Interviewer: What is the target?

Designer: It is diphthamide biosynthesis protein 3 from Brassica, possibly just one domain of it. The site combines short strands, a loop rich in proline and cysteine, and the acidic stretch near the N-terminus.

Interviewer: The target reads: MSYDDVEIEDMEWNEEIQAYTYPCPCGDLFQITKEDLRLGEEIANCPSCSLYITVIYNMEDFQNDTKKNNESKSRQAVAVA

The starting design, an 89-residue minibinder, reads: NDNDKDEKYEKIIRKFVKFVKFAFIMVEKAVSELGGGGEDADELLKYLKKKAAEKALNTFVKWQKIDLDNEDDRRLYEILKYIVEELLR

This is the structural model for those sequences.
Amino acid sequence: MSYDDVEIEDMEWNEEIQAYTYPCPCGDLFQITKEDLRLGEEIANCPSCSLYITVIYNMEDFQNDTKKNNESKSRQAVAVA
Amino acid sequence: NDNDKDEKYEKIIRKFVKFVKFAFIMVEKAVSELGGGGEDADELLKYLKKKAAEKALNTFVKWQKIDLDNEDDRRLYEILKYIVEELLR
């Protein structure tokens, strides 16, 4: 069941589970990983109940940083070698 | 500035109201699934709603980093408490 639409800027990053989180009325946290966001997923589920939120974000923000890092590492490796 | 803070607080209040209303719906469903009505079910419902509202306040204090030593955040907290009282009626 859809609970709310939530901007990614209002979610909190959790290092331990590597996911963005948001409070659920059931007492748990809605969760969505960075990898899910990179793949275009917008649904953050609650692990304890059937509620979910739709995460509002710009998918490009999660693609460009990953691609830039990979290309830089590849160029550096070639230059060193 | 004062306009940015007012917008932030209005958003927190809106999100808090929705949070508490959904928490109450979940409590109501849980009590209803235990079956029956009557005086015992009504007392349990009141107790669980009060506990859910207290938990909602604590959640939002933590999540929104509400500082009770800050005068504006203290006023926000009192508004959230008033909302809880109204929703429990």
């Amino acid at each position: 069941m859809s609970y709310d639409d939530v901007e990614i800027e209002d979610m909190e990053w959790n290092e331990e589970i590597q996911a963005y989180t948001y409070p659920c009325p059931c007492g748990d946290l809605f969760q969505i990983t960075k990898e899910d966001l990179r793949l275009g997923e917008e649904i953050a589920n609650c692990p304890s109940c059937s509620l979910y939120i739709t995460v509002i974000y710009n998918m490009e923000d999660f693609q460009n940083d990953t691609k830039k890092n990979n290309e830089s590492k590849s160029r550096q490796a070639v230059a060193v070698a | 500035n004062d306009n940015d803070k007012d917008e932030k607080y209005e958003k927190i209040i809106r999100k808090f109201v929705k949070f508490v209303k959904f928490a109450f719906i979940m409590v109501e469903k849980a009590v209803s699934e235990l079956g029956g009505g009557g005086e015992d079910a009504d007392e349990l419902l009141k107790y669980l709603k009060k506990k859910a509202a207290e938990k909602a306040l604590n959640t939002f204090v933590k999540w929104q980093k509400i500082d009770l030593d800050n005068e504006d955040d203290r006023r926000l907290y009192e508004i959230l408490k008033y909302i809880v009282e109204e929703l429990l009626r």

How should we take the results?

Designer: Every structure and binding effect here is a computed prediction, not a measurement. Each round is compared with the baseline, the best design so far.

Interviewer: We begin with methionine in place of Phe19, in the binder's first helix. The ring lies against the target's Pro23, Cys24 and Pro25.

Designer: That is computed to be favorable and becomes the baseline. Methionine keeps both prolines and a backbone hydrogen bond to target Tyr3, while binder Lys15 switches from target Asp4 to Asp10. A flexible side chain may let the helix settle differently.

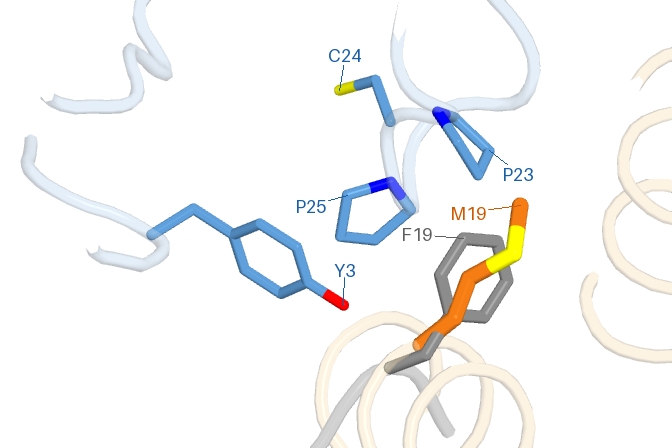
Methionine in place of Phe19, by target Tyr3, Pro23, Cys24 and Pro25, with the old side chain gray, the new orange and the target blue. The close-ups each come from a single predicted structure, whose polar contacts are dashed; the text counts only contacts that most of the models share.

Interviewer: What about threonine in place of Trp63, in the second helix? The tryptophan covers target Met11, Glu12, Thr21, Tyr22, Pro23 and Leu29, and hydrogen-bonds to Thr21.

Designer: It is computed to be strongly unfavorable. Threonine reaches only Pro23 and is probably too small to cover this surface.

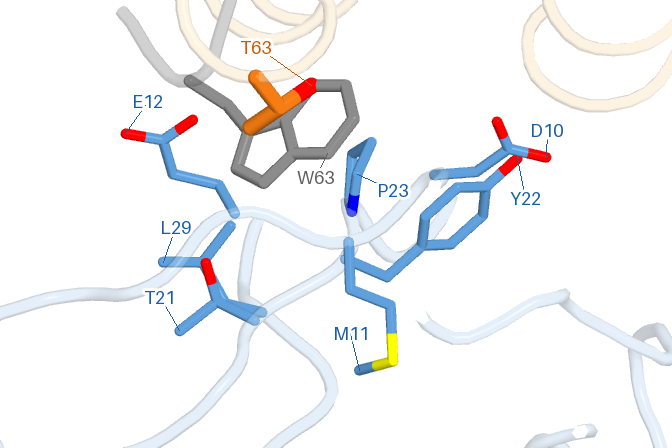
Threonine in place of Trp63, by target Glu12, Thr21, Tyr22 and Pro23.

Interviewer: And histidine in place of that same Trp63?

Designer: This too comes out as highly unfavorable. Histidine bonds to the target's Thr21 backbone and touches Glu12, Tyr22 and Pro23, but misses Met11 and Leu29. A hydrogen-bonding ring apparently needs tryptophan's breadth as well.

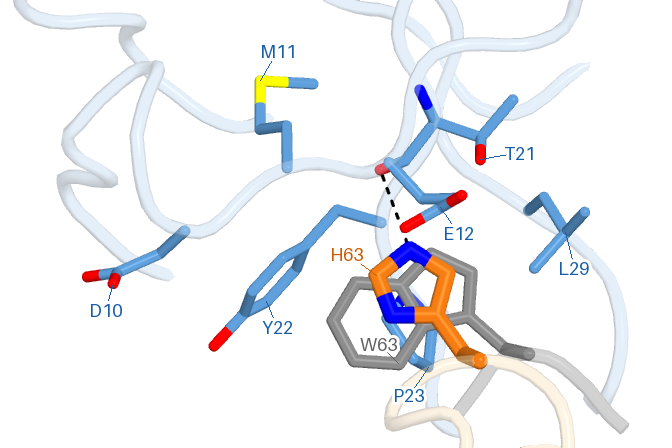
Histidine in place of Trp63, by target Glu12, Thr21, Tyr22 and Pro23.

Interviewer: Take arginine in place of Lys18, which rests against target Tyr3 and forms a salt bridge with Asp4.

Designer: The computed effect is unfavorable. The salt bridge survives but the Tyr3 contact goes, so matching the charge seems insufficient.

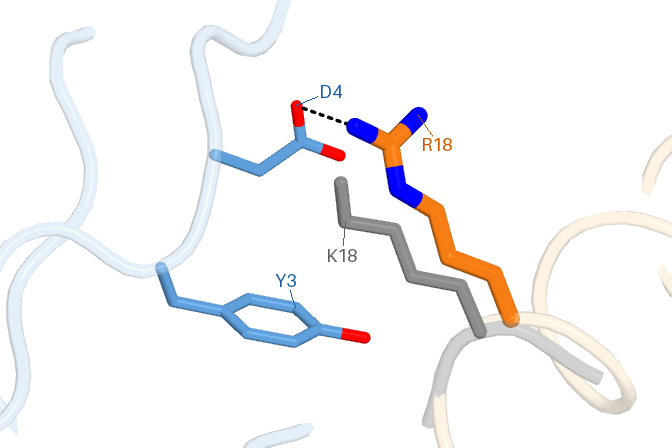
Arginine in place of Lys18, by target Tyr3 and Asp4.

Interviewer: Now valine in place of Lys15, leucine in place of Phe22 and asparagine in place of Thr59. On the target, Lys15 pairs with Asp10, Phe22 touches Met1, Tyr3, Pro25 and Leu51, and Thr59 bonds to the Gly27 backbone.

Designer: Together they are computed to be very unfavorable. Valine meets target Tyr22 and Pro23 instead of Asp10, leucine misses Met1 and Leu51, and asparagine drops the hydrogen bond. Any of these losses could contribute.

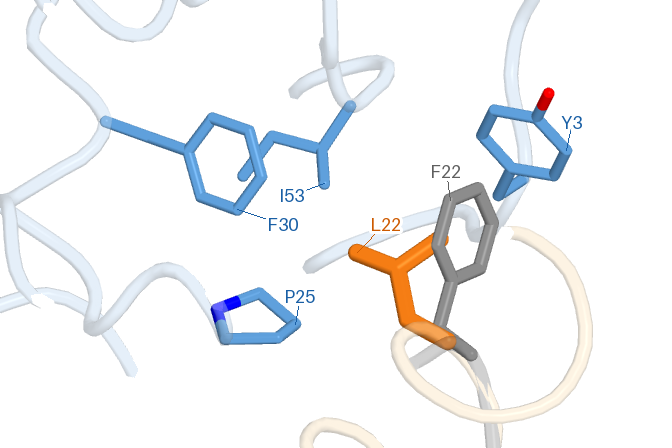
Leucine in place of Phe22, with the old binder overlaid on the new pose, by target Tyr3, Pro25, Phe30 and Ile53.

Interviewer: How about phenylalanine in place of Met26, a first-helix residue touching target Cys26 and Leu51?

Designer: The prediction is strongly unfavorable. The ring finds no lasting contact, perhaps because it is too rigid to fit beside this loop.

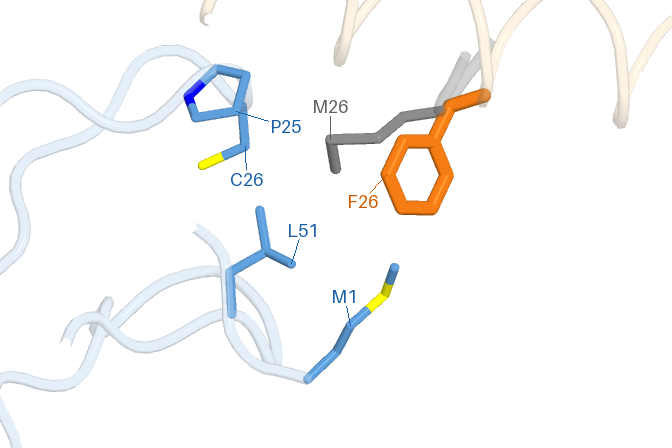
Phenylalanine in place of Met26, by target Pro25, Cys26 and Leu51.

Interviewer: Consider phenylalanine in place of Ala23, leucine in place of Lys29 and asparagine in place of Phe60. The old residues respectively meet target Pro25, graze Met1 and rest on Pro23.

Designer: That set is computed to be markedly unfavorable. The new phenylalanine still meets Pro25, but the other two make no stable contact. Crowding at Pro25 or uncovering Pro23 might be responsible.

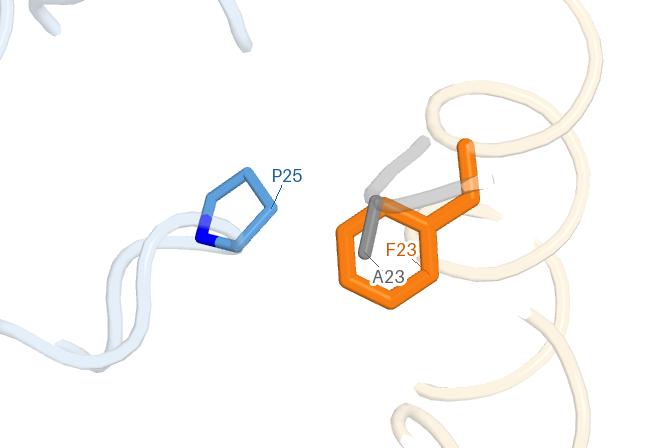
Phenylalanine in place of Ala23, by target Pro25.

Interviewer: What of arginine in place of Met26, again beside target Cys26 and Leu51?

Designer: It is computed to be neutral, so the baseline stays. Arginine only brushes Leu51, which suggests methionine's contacts are dispensable and a flexible chain is easier to accommodate than a ring.

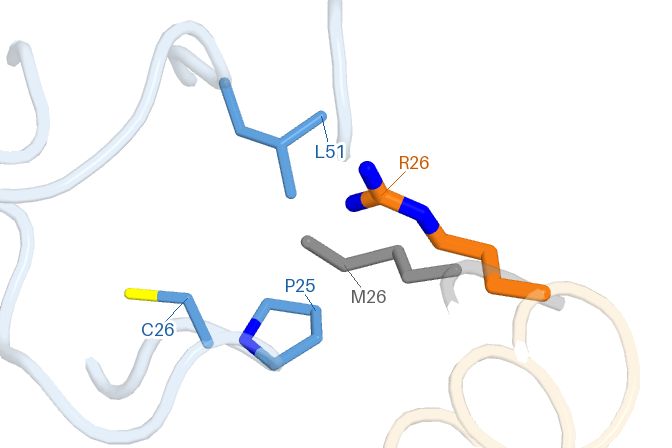
Arginine in place of Met26, by target Pro25, Cys26 and Leu51.

Interviewer: Next come arginine in place of Lys15, valine in place of Phe22 and threonine in place of Trp63. That alters the partner of target Asp10 and the rings over Tyr3 and Pro23.

Designer: The combination is computed to be unfavorable. Arginine pairs with target Glu7 and Asp10, but valine loses Met1 and Leu51, and threonine hardly reaches Glu12 and Pro23. Added charge pairing apparently cannot make up for the lost rings.

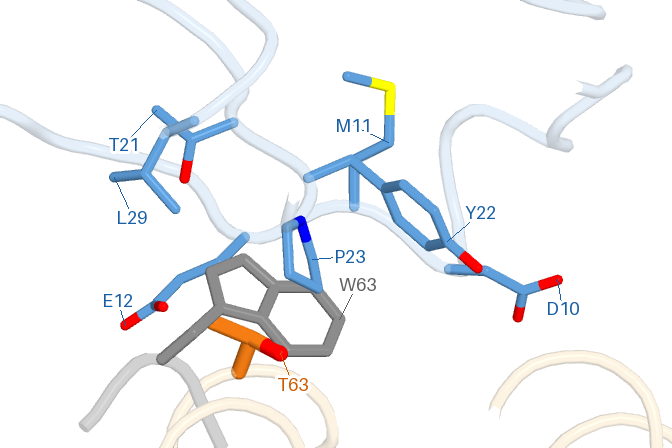
Threonine in place of Trp63, by target Glu12, Thr21, Tyr22 and Pro23.

Interviewer: And phenylalanine in place of Lys29, which just grazes target Met1?

Designer: The prediction is essentially unchanged. The ring finds no steady partner, so this position probably lies outside the useful interface.

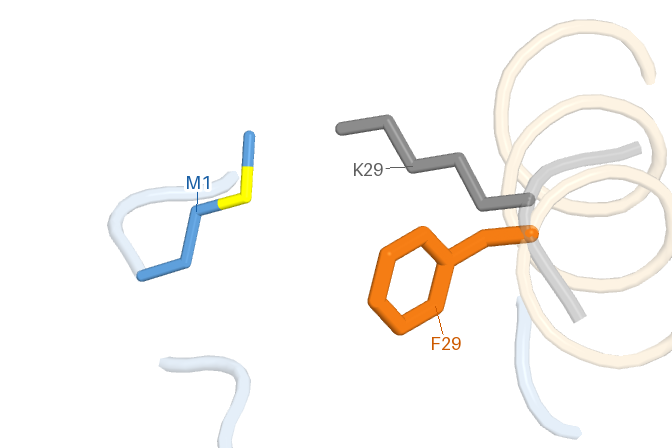
Phenylalanine in place of Lys29, by target Met1.

Interviewer: What does methionine in place of Phe22 do, where the ring touches target Met1, Tyr3, Pro25 and Leu51?

Designer: It comes out neutral and is not kept. Only Leu51 is lost, so a long nonpolar chain seems able to stand in for the ring.

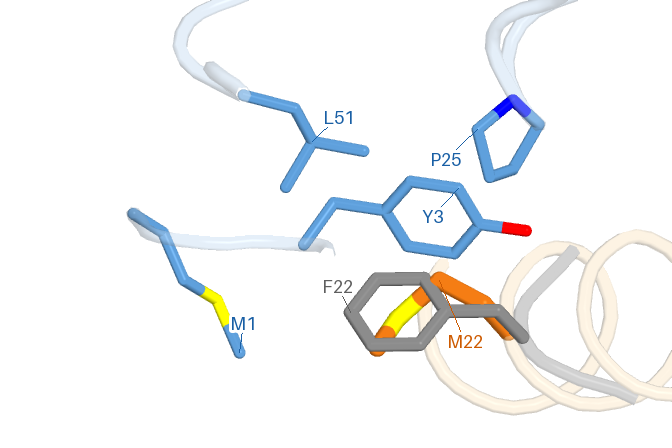
Methionine in place of Phe22, by target Met1, Tyr3, Pro25 and Leu51.

Interviewer: Take leucine in place of Phe22, arginine in place of Lys55 and glutamine in place of Lys65. Besides that same ring, this changes a second-helix lysine against target Gly27 and a loop lysine skimming Glu12.

Designer: This round is computed to be heavily unfavorable, and the binder shifts position. Leucine touches target Tyr3 and Asp4, arginine touches Cys26 and Gly27, and glutamine has no regular partner. Losing the grip on Pro25 and Leu51 may matter, though the substitutions cannot be separated.

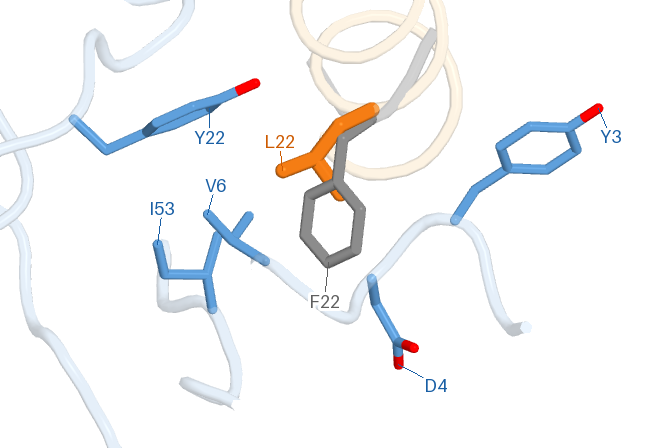
Leucine in place of Phe22, with the old binder overlaid on the new pose, by target Tyr3, Asp4, Val6, Tyr22 and Ile53.

Interviewer: Then tryptophan in place of Lys15, tyrosine in place of Lys29 and leucine in place of Lys55. These lysines pair with target Asp10, graze Met1 and lie against Gly27, respectively.

Designer: The trio is computed to be favorable, and all three join the baseline. Tryptophan spans target Asp10 and Tyr22, leucine keeps Gly27, and tyrosine makes no lasting contact. Binder Lys8 also gains a salt bridge to target Glu12. Broader nonpolar coverage may help, but no single substitution can take the credit.

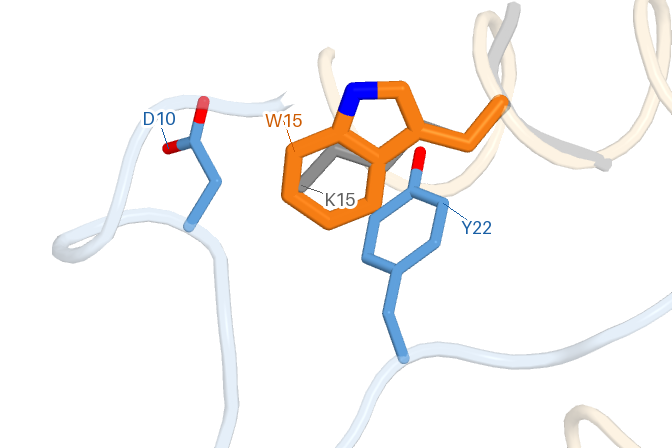
Tryptophan in place of Lys15, by target Asp10 and Tyr22.

Interviewer: On that baseline, what about leucine in place of Met19, which now touches target Pro23, Cys24 and Pro25?

Designer: The computed effect is sharply unfavorable. Leucine keeps Pro25 and the backbone bond to Tyr3 but loses Pro23 and Cys24. Being shorter and branched, it probably cannot stretch along the loop.

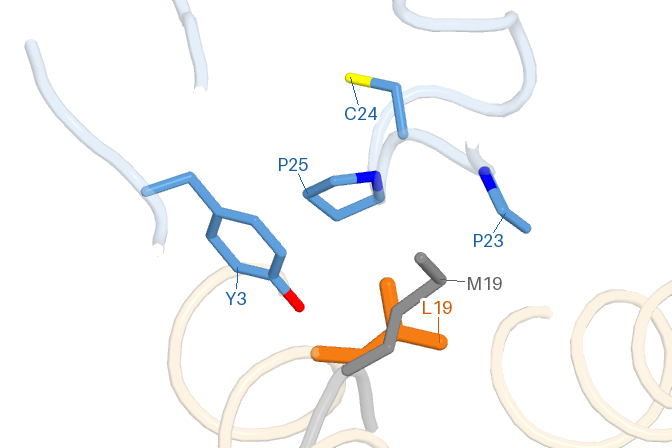
Leucine in place of Met19, by target Tyr3, Pro23, Cys24 and Pro25.

Interviewer: Suppose we have arginine in place of Lys21, alanine in place of Phe22 and phenylalanine in place of Trp63. The lysine has no stable contact, while the rings cover the target's Tyr3 and Thr21 patches.

Designer: That is computed to be very unfavorable. No reliable binding arrangement emerges, so new contacts cannot be read. Shrinking both aromatic residues at once is a plausible cause.

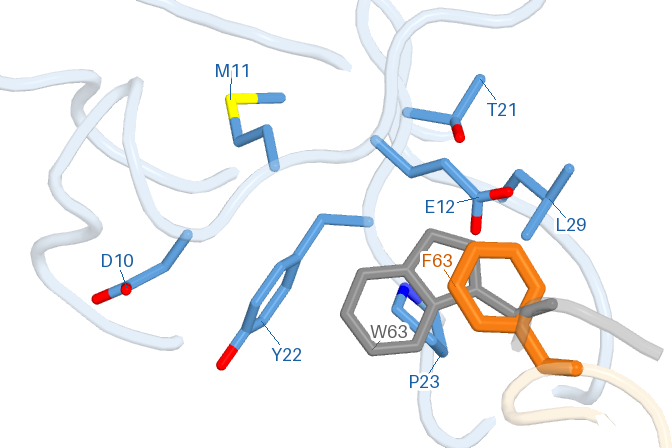
Phenylalanine in place of Trp63, by target Glu12, Thr21, Tyr22 and Pro23.

Interviewer: How about glutamate in place of Lys11, histidine in place of Phe22 and isoleucine in place of Leu55? The originals pair with target Asp10, cover the Tyr3 patch and touch Gly27.

Designer: Their joint effect is predicted to be severely unfavorable, and the binder's placement is again uncertain. Glutamate could repel Asp10, and histidine may be too polar for its patch, but neither idea is tested alone.

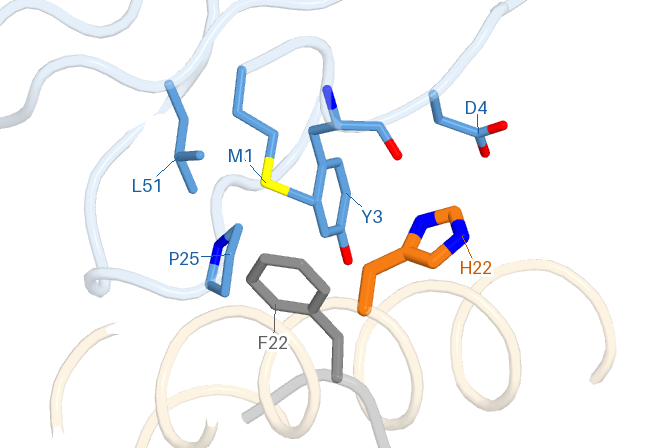
Histidine in place of Phe22, by target Met1, Tyr3, Pro25 and Leu51.

Interviewer: What about phenylalanine in place of Met19, restoring the original residue over target Pro23, Cys24 and Pro25?

Designer: It is computed to be neutral, so methionine stays. The ring makes the same contacts. Methionine's earlier advantage therefore seems to depend on the surrounding residues.

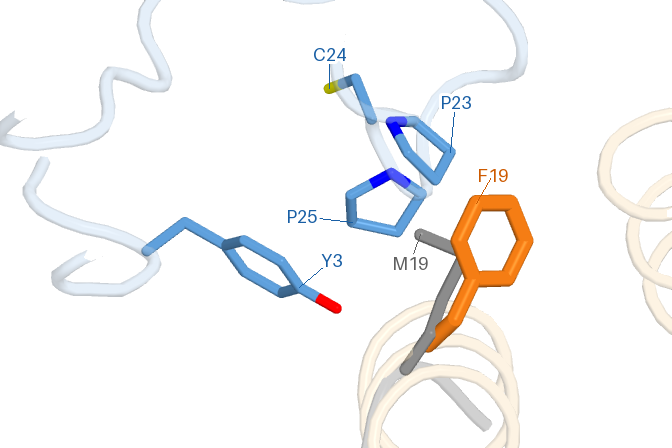
Phenylalanine in place of Met19, by target Tyr3, Pro23, Cys24 and Pro25.

Interviewer: And arginine in place of Lys8, the first-helix partner of target Glu12?

Designer: The prediction hardly moves, and lysine stays. Arginine does not hold the salt bridge, suggesting that this pairing contributes little.

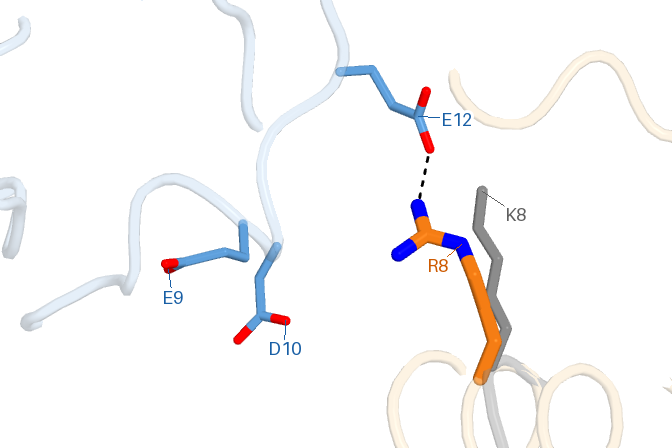
Arginine in place of Lys8, by target Glu9, Asp10 and Glu12.

Interviewer: What happens with glutamine in place of Phe60, the second-helix ring on target Pro23?

Designer: It is computed to be strongly unfavorable, with no trustworthy placement of the binder. The ring may be needed to cover the proline, to support the binder's own fold, or both.

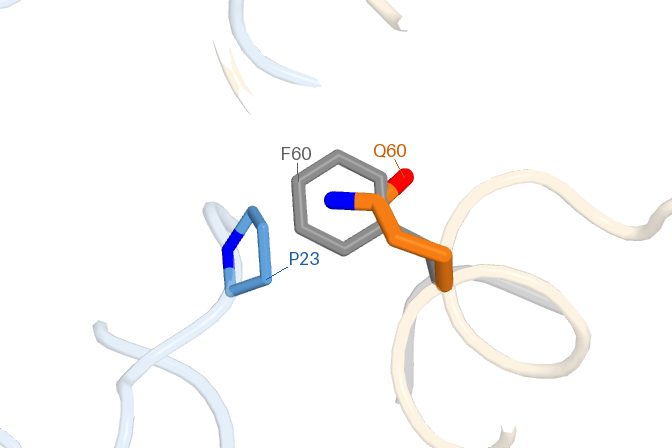
Glutamine in place of Phe60, with the variant overlaid on the earlier design's pose, by target Pro23.

Interviewer: Which design is best overall?

Designer: The one carrying Trp15, Met19, Tyr29 and Leu55. It is computed to be far more favorable than the start, with a confidently predicted interface.

Its sequence is: NDNDKDEKYEKIIRWFVKMVKFAFIMVEYAVSELGGGGEDADELLKYLKKKAAELALNTFVKWQKIDLDNEDDRRLYEILKYIVEELLR

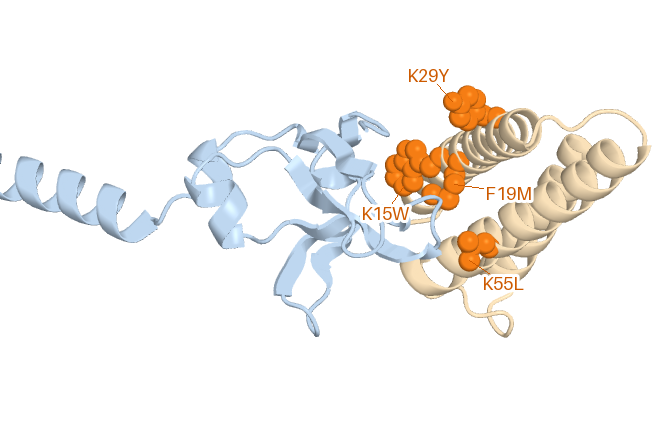
The whole final complex, with the target pale blue, the binder pale orange and side chains that differ from the start as orange spheres.

Interviewer: So what does this target want from a binder?

Designer: The predictions favor broad nonpolar coverage around the target's Pro23 and Pro25. On the binder, that means tryptophan at 63, hydrogen-bonded to target Thr21, phenylalanine at 60, and methionine or phenylalanine at both 19 and 22. Lysine is preferred to arginine at 18, and Lys11 remains paired with target Asp10. Trp15 and Leu55 are supported only as part of a group, while positions 8 and 29 appear tolerant.

The predictions argue against smaller residues at 63, polar ones at 60, leucine at 19 and phenylalanine at 26. Every combination with leucine, valine, alanine or histidine at 22 is also computed to be unfavorable, although none isolates that position.